The target was a putative nucleic acid-binding Zn ribbon protein from Leucobacter: MLESVVVDMGWSSELEQARIIEEWPAFVGTATAEHTTVTGIRDGVLEIQCDSTTWATELRRLRAEMLTRLLTEYPDSEIRDLRFRAPGAPSWRHGPRVVPGRGPRDTYG

The starting design was an antibody Fv: VH: QVQLVQSGAEVKKPGASVKVSCKAFGYTFTSSASHWVRQAPGQGLEWVGWIRPDSGKTNYAQKFQGRVTMTRDTSISTAYMELSRLRSDDTAVYYCARPPEGSIFPAIWGQGTMVTVSS VL: DIQMTQSPSSVSASVGDRVTIACRASESTSALINWYQQRPGKAPQLLIYADSKLQSGVPSRFSGSGSGTDFTLTINSLQPEDFATYYCQQYLDKLYTFGGGTKLEIK

The two are predicted to dock like this:
Amino acid sequence: MLESVVVDMGWSSELEQARIIEEWPAFVGTATAEHTTVTGIRDGVLEIQCDSTTWATELRRLRAEMLTRLLTEYPDSEIRDLRFRAPGAPSWRHGPRVVPGRGPRDTYG
Amino acid sequence: QVQLVQSGAEVKKPGASVKVSCKAFGYTFTSSASHWVRQAPGQGLEWVGWIRPDSGKTNYAQKFQGRVTMTRDTSISTAYMELSRLRSDDTAVYYCARPPEGSIFPAIWGQGTMVTVSS
Amino acid sequence: DIQMTQSPSSVSASVGDRVTIACRASESTSALINWYQQRPGKAPQLLIYADSKLQSGVPSRFSGSGSGTDFTLTINSLQPEDFATYYCQQYLDKLYTFGGGTKLEIK
């Protein structure tokens, strides 16, 4: 009865998203949970802050598997992607470094 | 044994509707989405939509929105696809497909239902 | 609205060859790719899910790879039973779009 009322009012997506956040440590396991924080869900994208670049890189390799598991376990959540962020890095580190007096190159991708 | 059994072939005129059924045997009908996929003769696979038997929630490919209705009867473990305002280019084999337990991707397929639309 | 472009549309190869089939998603993020095999007169069979995961019972000569918008299915050491049509499939927003298919013909 209560679950039927919740579905009728359109809350099942929000309730499942809250479950994802609450259950994150069980979903990813203790080791991964110690190095990650769910920072939010925006437009169906689950945002995860990692405490190191190594963790962010490794979790990105598992994105497809993790997303598949999320869709299986939380089928009403409206999740459509995962985004893993590394700790902040200087904005100038994207491409080849340019030193003063040597001519910058900013168009390499 | 896990299997999906579909209703028999249909011959229809343009403008009519067709309703194809897909009965599940050998596992819980309500645990995962039932997908519908069609294949015109000599052509590729085209996803039509899915229905979740537990909630009745549906999702349809944009091409079929407004012409397709998917329903289910959980008491007899059966999913249905109805396609209305048929055209000759709706002639195809229509498959139902379901994920195995714990998956979302179709891997268990019905035998297919040939629907022929001829003027 | 993700569209899947699959190439080549057909390929002929010999037993023992390595064959690679490409699939491109129209949008640069979030594509999840499955690969299916369809033998003549049969329903499709899932080979690869989640870009690179091998479905249970599928021989290890099949592999999937790729990221972003570009994905490939590779068959190492082609066998006679591998002649079939191969389809990629993506889902984003739970729309399960197939590619156009690649027919693999054994010489």

Numbering is sequential along each chain and follows no antibody scheme. Binder residues carry VH or VL, and unprefixed residues belong to the target. All structures and binding outcomes here were computed, and none was measured.

The site ran along a helical stretch of the target, from R63 to T72, through a loop spanning P75 to R80, to D81 in a strand. On the helix, VL L32 lay against A64 and L67, VL A50 against A64, VH F105 against T68, and VH I104 against L71 and T72. VL Y91 met both T68 and L71.

Polar contacts completed the interface. Salt bridges joined VL K53 to E65, VH R52 to D76 and VL D93 to R80. VL S30 touched D81 and made a backbone hydrogen bond to R63, while VL K94 hydrogen-bonded to the backbone of P75. Each variant was built on the running best, initially the starting design.

## VL Y91N

The predicted verdict on VL Y91N was greatly reduced binding. This CDR-L3 tyrosine had hydrogen-bonded to T68 and rested against L71, whereas the asparagine variant could not be placed reliably on the target. Asparagine can form hydrogen bonds too, but probably lacked the reach and nonpolar surface of the ring.

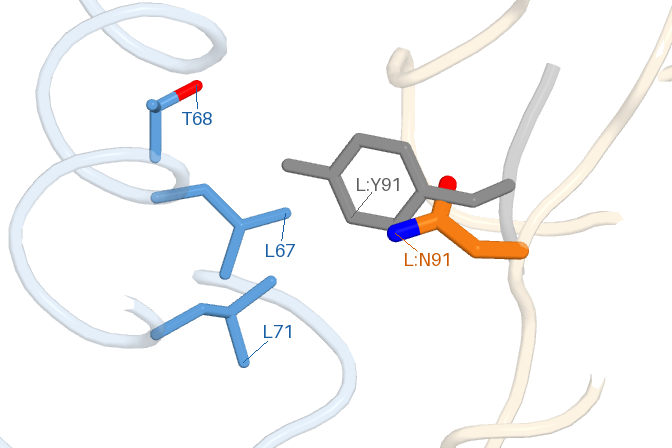
VL Y91N is shown with the old side chain in gray, the new one in orange, and target L67, T68 and L71 in blue. These views use one predicted model apiece and draw its polar contacts as dashes; the discussion ignores those that don't recur across predictions.

## VL L32F

Placed in the running best, VL L32F seemed unfavorable to modelled binding. The CDR-L1 leucine had fitted against A64 and L67, and with phenylalanine the binding geometry became uncertain. Both side chains are hydrophobic, so the likely difficulty was fitting a larger, rigid ring so close to the helix.

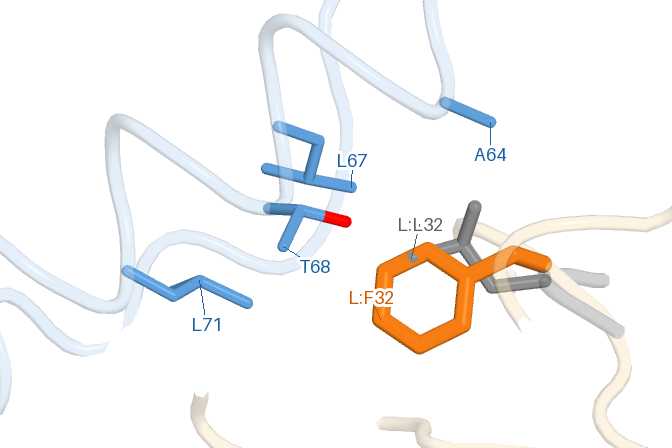
VL L32F is shown beside target A64, L67, T68 and L71.

## VH S103Y

Carrying VH S103Y, the binder was predicted to bind much like the running best. The CDR-H3 serine had only grazed T72, while tyrosine settled against T68. VL Y91 also gained packing against T68, but VL S30 lost its backbone hydrogen bond to R63. These changes may have offset each other, and serine was kept.

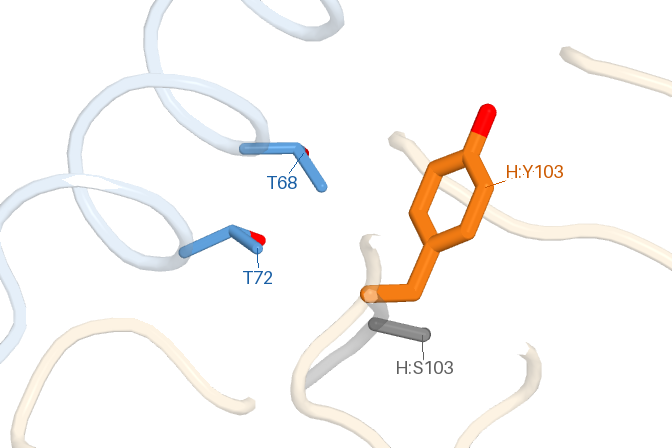
VH S103Y appears with target T68 and T72.

## VH R52I

With VH R52I on the binder, computed affinity roughly matched the running best. The CDR-H2 arginine had leaned on P75 and formed a salt bridge with D76, and isoleucine made no lasting contact. The bridge apparently contributed little, as can happen when water competes for both charges. The substitution was not carried forward.

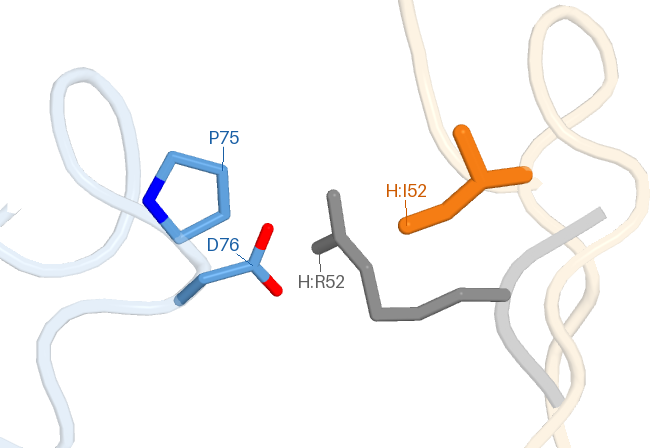
VH R52I is drawn near target P75 and D76.

## VH S103D

The modelled verdict on VH S103D was sharply reduced binding. Serine had made only a glancing contact with T72, yet aspartate left no dependable pose. Since the much larger tyrosine had been tolerated, charge was a likelier cause than size. A carboxylate is costly to remove from water without a positive partner.

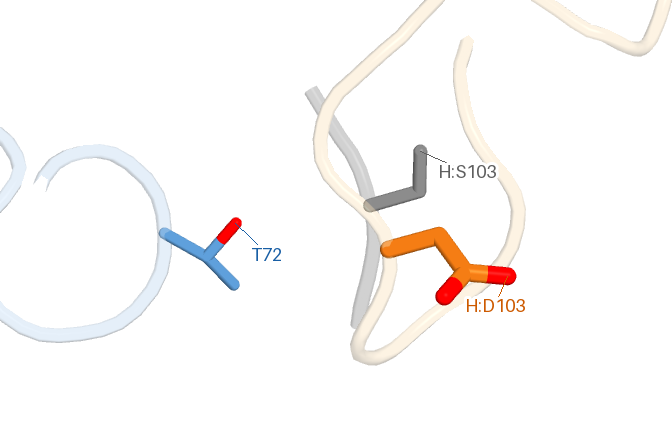
VH S103D, laid onto the earlier design's pose, is shown with target T72.

## VL Y91S

In the running best, VL Y91S appeared detrimental to predicted binding. The tyrosine's contacts with T68 and L71 gave way to an uncertain pose. Serine retained a hydroxyl but held it close to the backbone, which suggested that a hydroxyl without the ring was not enough.

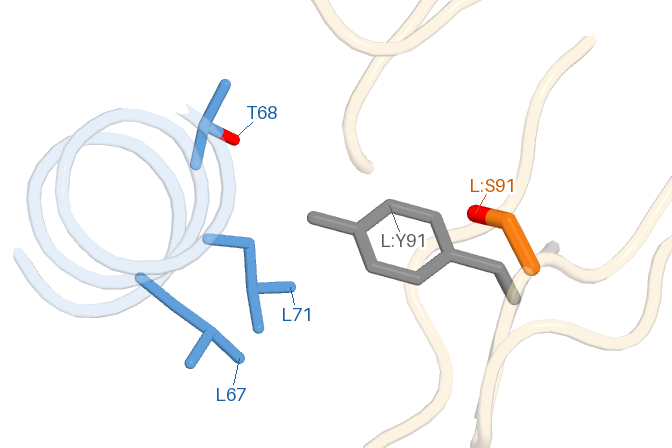
VL Y91S appears alongside target L67, T68 and L71.

## VL D93E

Carrying VL D93E, the binder was expected to bind about as well as the running best. Glutamate preserved this CDR-L3 position's salt bridge with R80 and added packing against it. Either acid seemed able to reach the flexible arginine, and aspartate stayed.

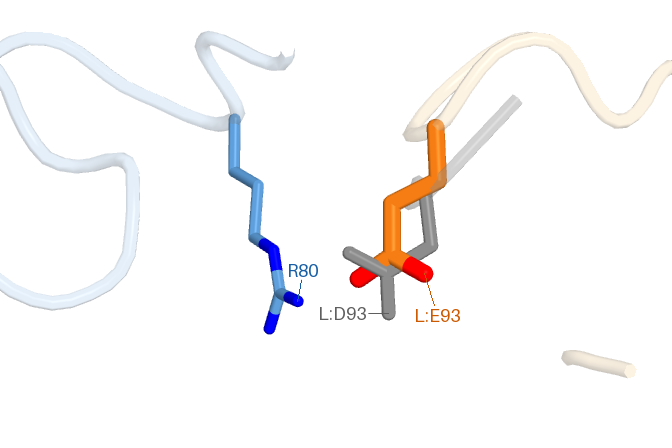
VL D93E is shown with target R80.

## VL L92Y

With VL L92Y, predicted affinity increased, and this variant became the running best. Leucine and tyrosine alike only brushed R80 from CDR-L3. Neighboring VL D93 gained packing against R80, but VH I104 lost its contact with T72. The hydrogen bonds from VL Y91 to T68 and from VL K94 to the P75 backbone also disappeared. These contacts did not explain the gain.

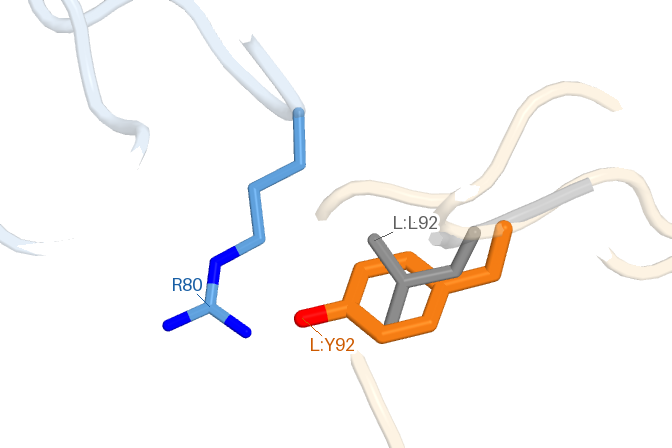
VL L92Y is drawn beside target R80.

## VH R52F

The computed verdict on VH R52F was much weaker binding. Arginine had faced P75 and D76 in the starting design, and the phenylalanine variant could not be positioned with confidence. Isoleucine had given up those contacts at no evident cost, so the ring's bulk or shape was the more plausible problem, although the two substitutions were made in different backgrounds.

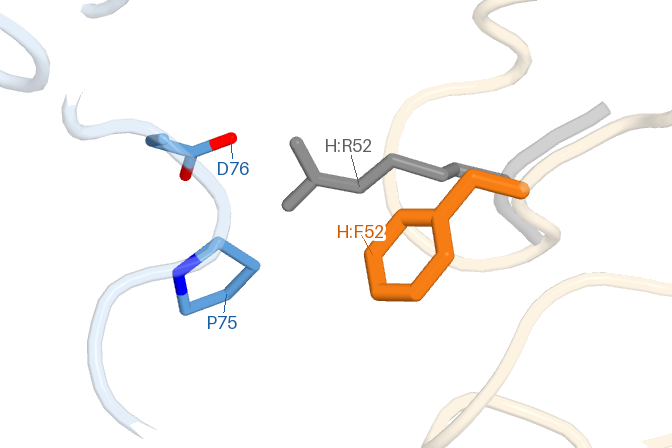
VH R52F appears with target P75 and D76.

## VL Y92Q

VL Y92Q, placed in the running best, seemed inconsequential for predicted binding. Tyrosine had lightly touched R80, and glutamine held no consistent contact with the target. An aromatic ring was therefore probably not essential at this position. Tyrosine was retained.

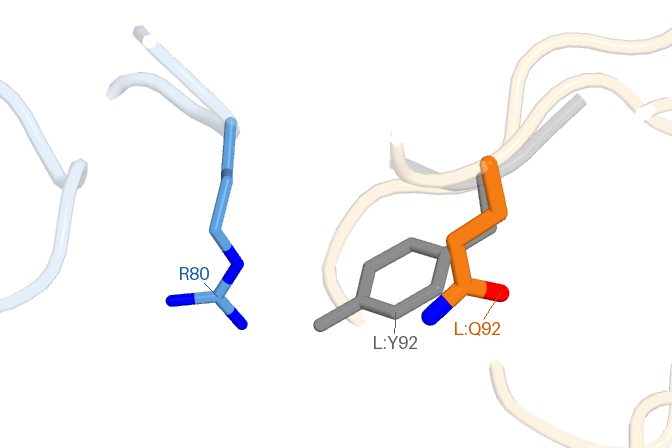
VL Y92Q is shown near target R80.

## VL Y91R

Carrying VL Y91R, the binder was modelled as binding less well than the running best. The tyrosine had still rested against L71, which arginine scarcely touched. A flexible, charged side chain was presumably a poorer partner for leucine than a flat aromatic face, despite having ample length.

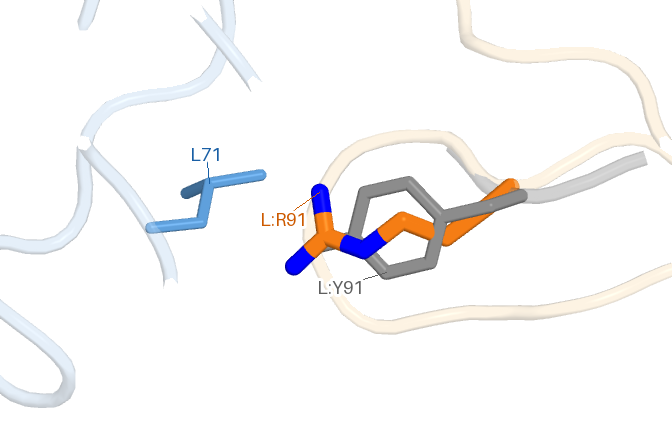
VL Y91R is drawn with target L71.

## VL S30E

With VL S30E, computed affinity fell relative to the running best. Like serine, glutamate at this CDR-L1 position lay against D81, and it regained the backbone hydrogen bond to R63. However, it put a negative charge beside D81, and VL D93 also came close to the acidic E78. Repulsion probably outweighed the added bond.

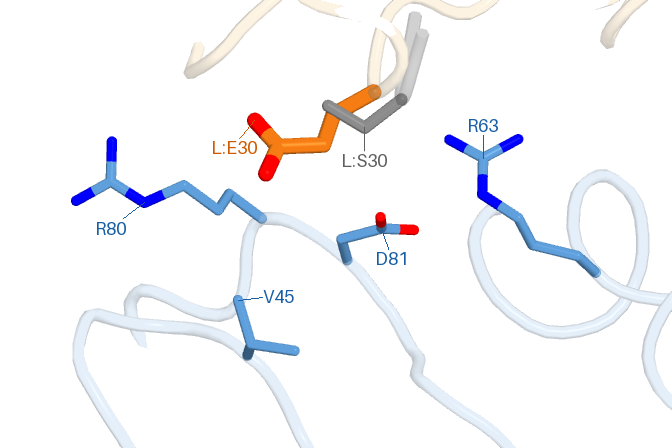
VL S30E appears among target V45, R63, R80 and D81.

## VL L32V

The predicted verdict on VL L32V was improved binding, and the substitution joined VL L92Y in the running best. Valine kept leucine's contact with A64 but gave up the one with L67. Taken with the phenylalanine result, this suggested a tight space in which a compact hydrophobic side chain let CDR-L1 sit more comfortably on the helix.

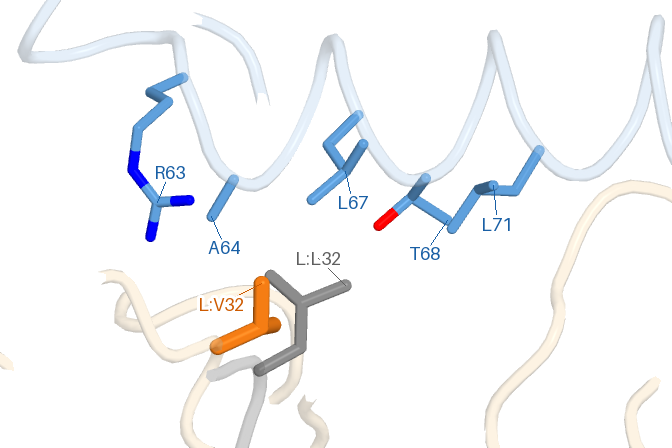
VL L32V is shown with target R63, A64, L67, T68 and L71.

## VL D51T

Introduced into the running best, VL D51T seemed unfavorable to computed binding. The CDR-L2 aspartate had sat against A64, while threonine made only marginal contact there. Looser packing may have been responsible, or perhaps the loss of negative charge near R63, though no salt bridge to that residue was seen.

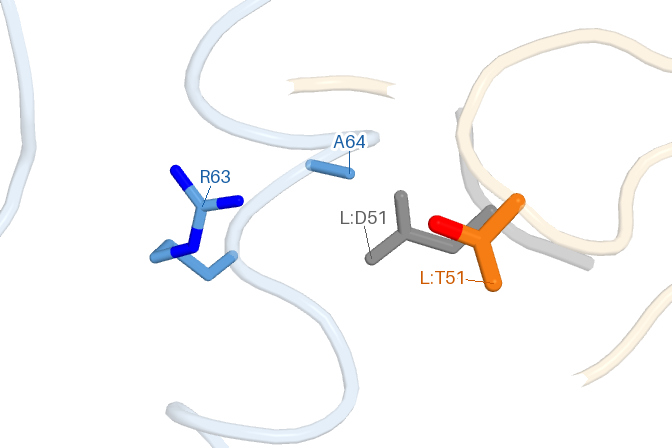
VL D51T is drawn beside target R63 and A64.

## VH F105L

Carrying VH F105L, the binder was predicted to bind more weakly than the running best. Both side chains at this CDR-H3 position pressed against T68, so the contacts alone did not account for the difference. The broader phenylalanine ring may have covered the helix better or helped hold the loop in shape.

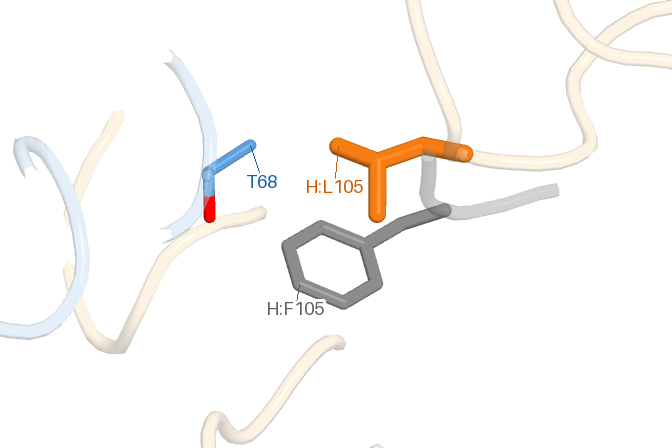
VH F105L appears next to target T68.

## VL D93R

With VL D93R, modelled affinity decreased relative to the running best. Arginine lay against R80 as aspartate had, but now brought two positive charges together. Alongside the tolerated glutamate, this pointed to charge mattering more than exact side-chain length.

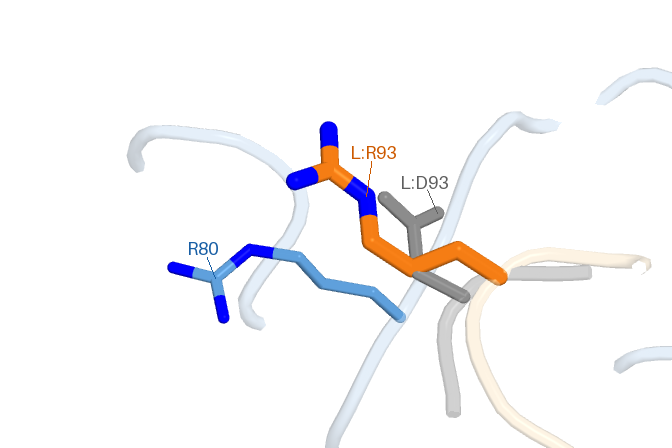
VL D93R is shown alongside target R80.

## VL Y91V

The computed verdict on VL Y91V was reduced binding. Valine lost the tyrosine's hold on L71 and found no stable contact of its own. Elsewhere, VH I104 gained packing against T68 and T72, and VL D93 gained a salt bridge with R80, while VL K94 lost one with E78. Those gains apparently did not compensate, and valine was probably too short to replace the ring.

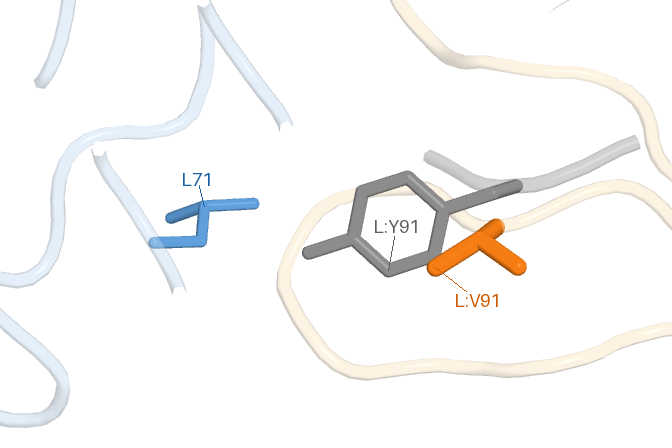
VL Y91V is drawn near target L71.

## VH S103N

VH S103N, placed in the running best, seemed favorable to predicted binding and was carried forward. Asparagine skimmed T68 and T72 just as serine had, leaving the improvement unexplained by contacts. Its contrast with the similarly sized aspartate, tried in an earlier background, supported the inference that this position disfavored negative charge.

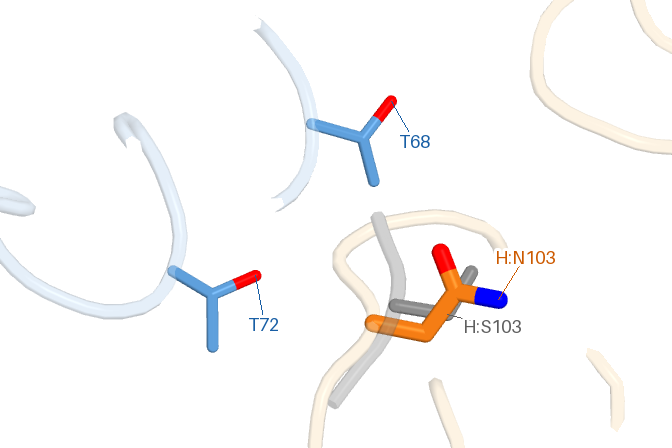
VH S103N appears with target T68 and T72.

## The overall best design

The best design combined VL L32V/L92Y with VH S103N and was predicted to bind far better than the start.

Its sequence was: VH: QVQLVQSGAEVKKPGASVKVSCKAFGYTFTSSASHWVRQAPGQGLEWVGWIRPDSGKTNYAQKFQGRVTMTRDTSISTAYMELSRLRSDDTAVYYCARPPEGNIFPAIWGQGTMVTVSS VL: DIQMTQSPSSVSASVGDRVTIACRASESTSAVINWYQQRPGKAPQLLIYADSKLQSGVPSRFSGSGSGTDFTLTINSLQPEDFATYYCQQYYDKLYTFGGGTKLEIK

Its interface was modelled with confidence. VL Y92 now hydrogen-bonded to R80, and VL S30 to D81, while VL S30 and VL A31 both made backbone hydrogen bonds to R63. Salt bridges linked VL K53 to E65, VH R52 to D76 and VL K94 to E78.

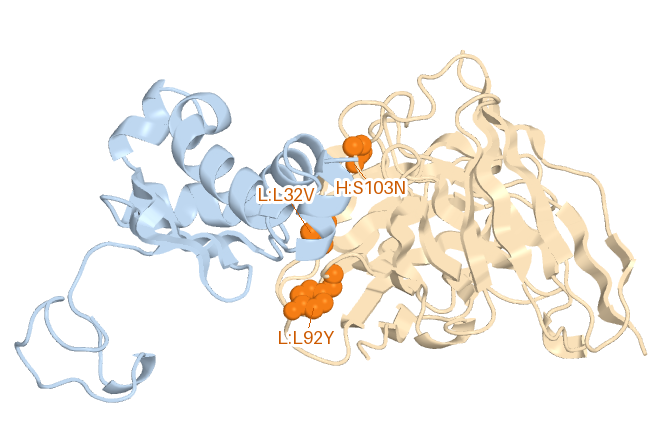
The whole final complex is shown with the target in pale blue, the binder in pale orange, and the side chains of VL L32V/L92Y and VH S103N as orange spheres.

## What this target wants from a binder

Along the helix, the predictions favored aromatic side chains at VL 91, against L71, and VH 105, against T68. Tyrosine at VL 91 outperformed asparagine, serine, arginine and valine, and phenylalanine at VH 105 outperformed leucine. Near A64, they favored a compact valine at VL 32 over larger hydrophobic residues, and aspartate over threonine at VL 51. VH I104, VL A31, VL A50, VL K53 and VL K94 also took part in the interface but were never varied.

At the remaining positions, the predictions favored an acid at VL 93 facing R80, serine at VL 30 beside D81, and neutral asparagine at VH 103. Tyrosine and glutamine served about equally at VL 92, as did arginine and isoleucine at VH 52. They disfavored negative charge at VH 103 or VL 30, positive charge at VL 93, and phenylalanine at VL 32 or VH 52.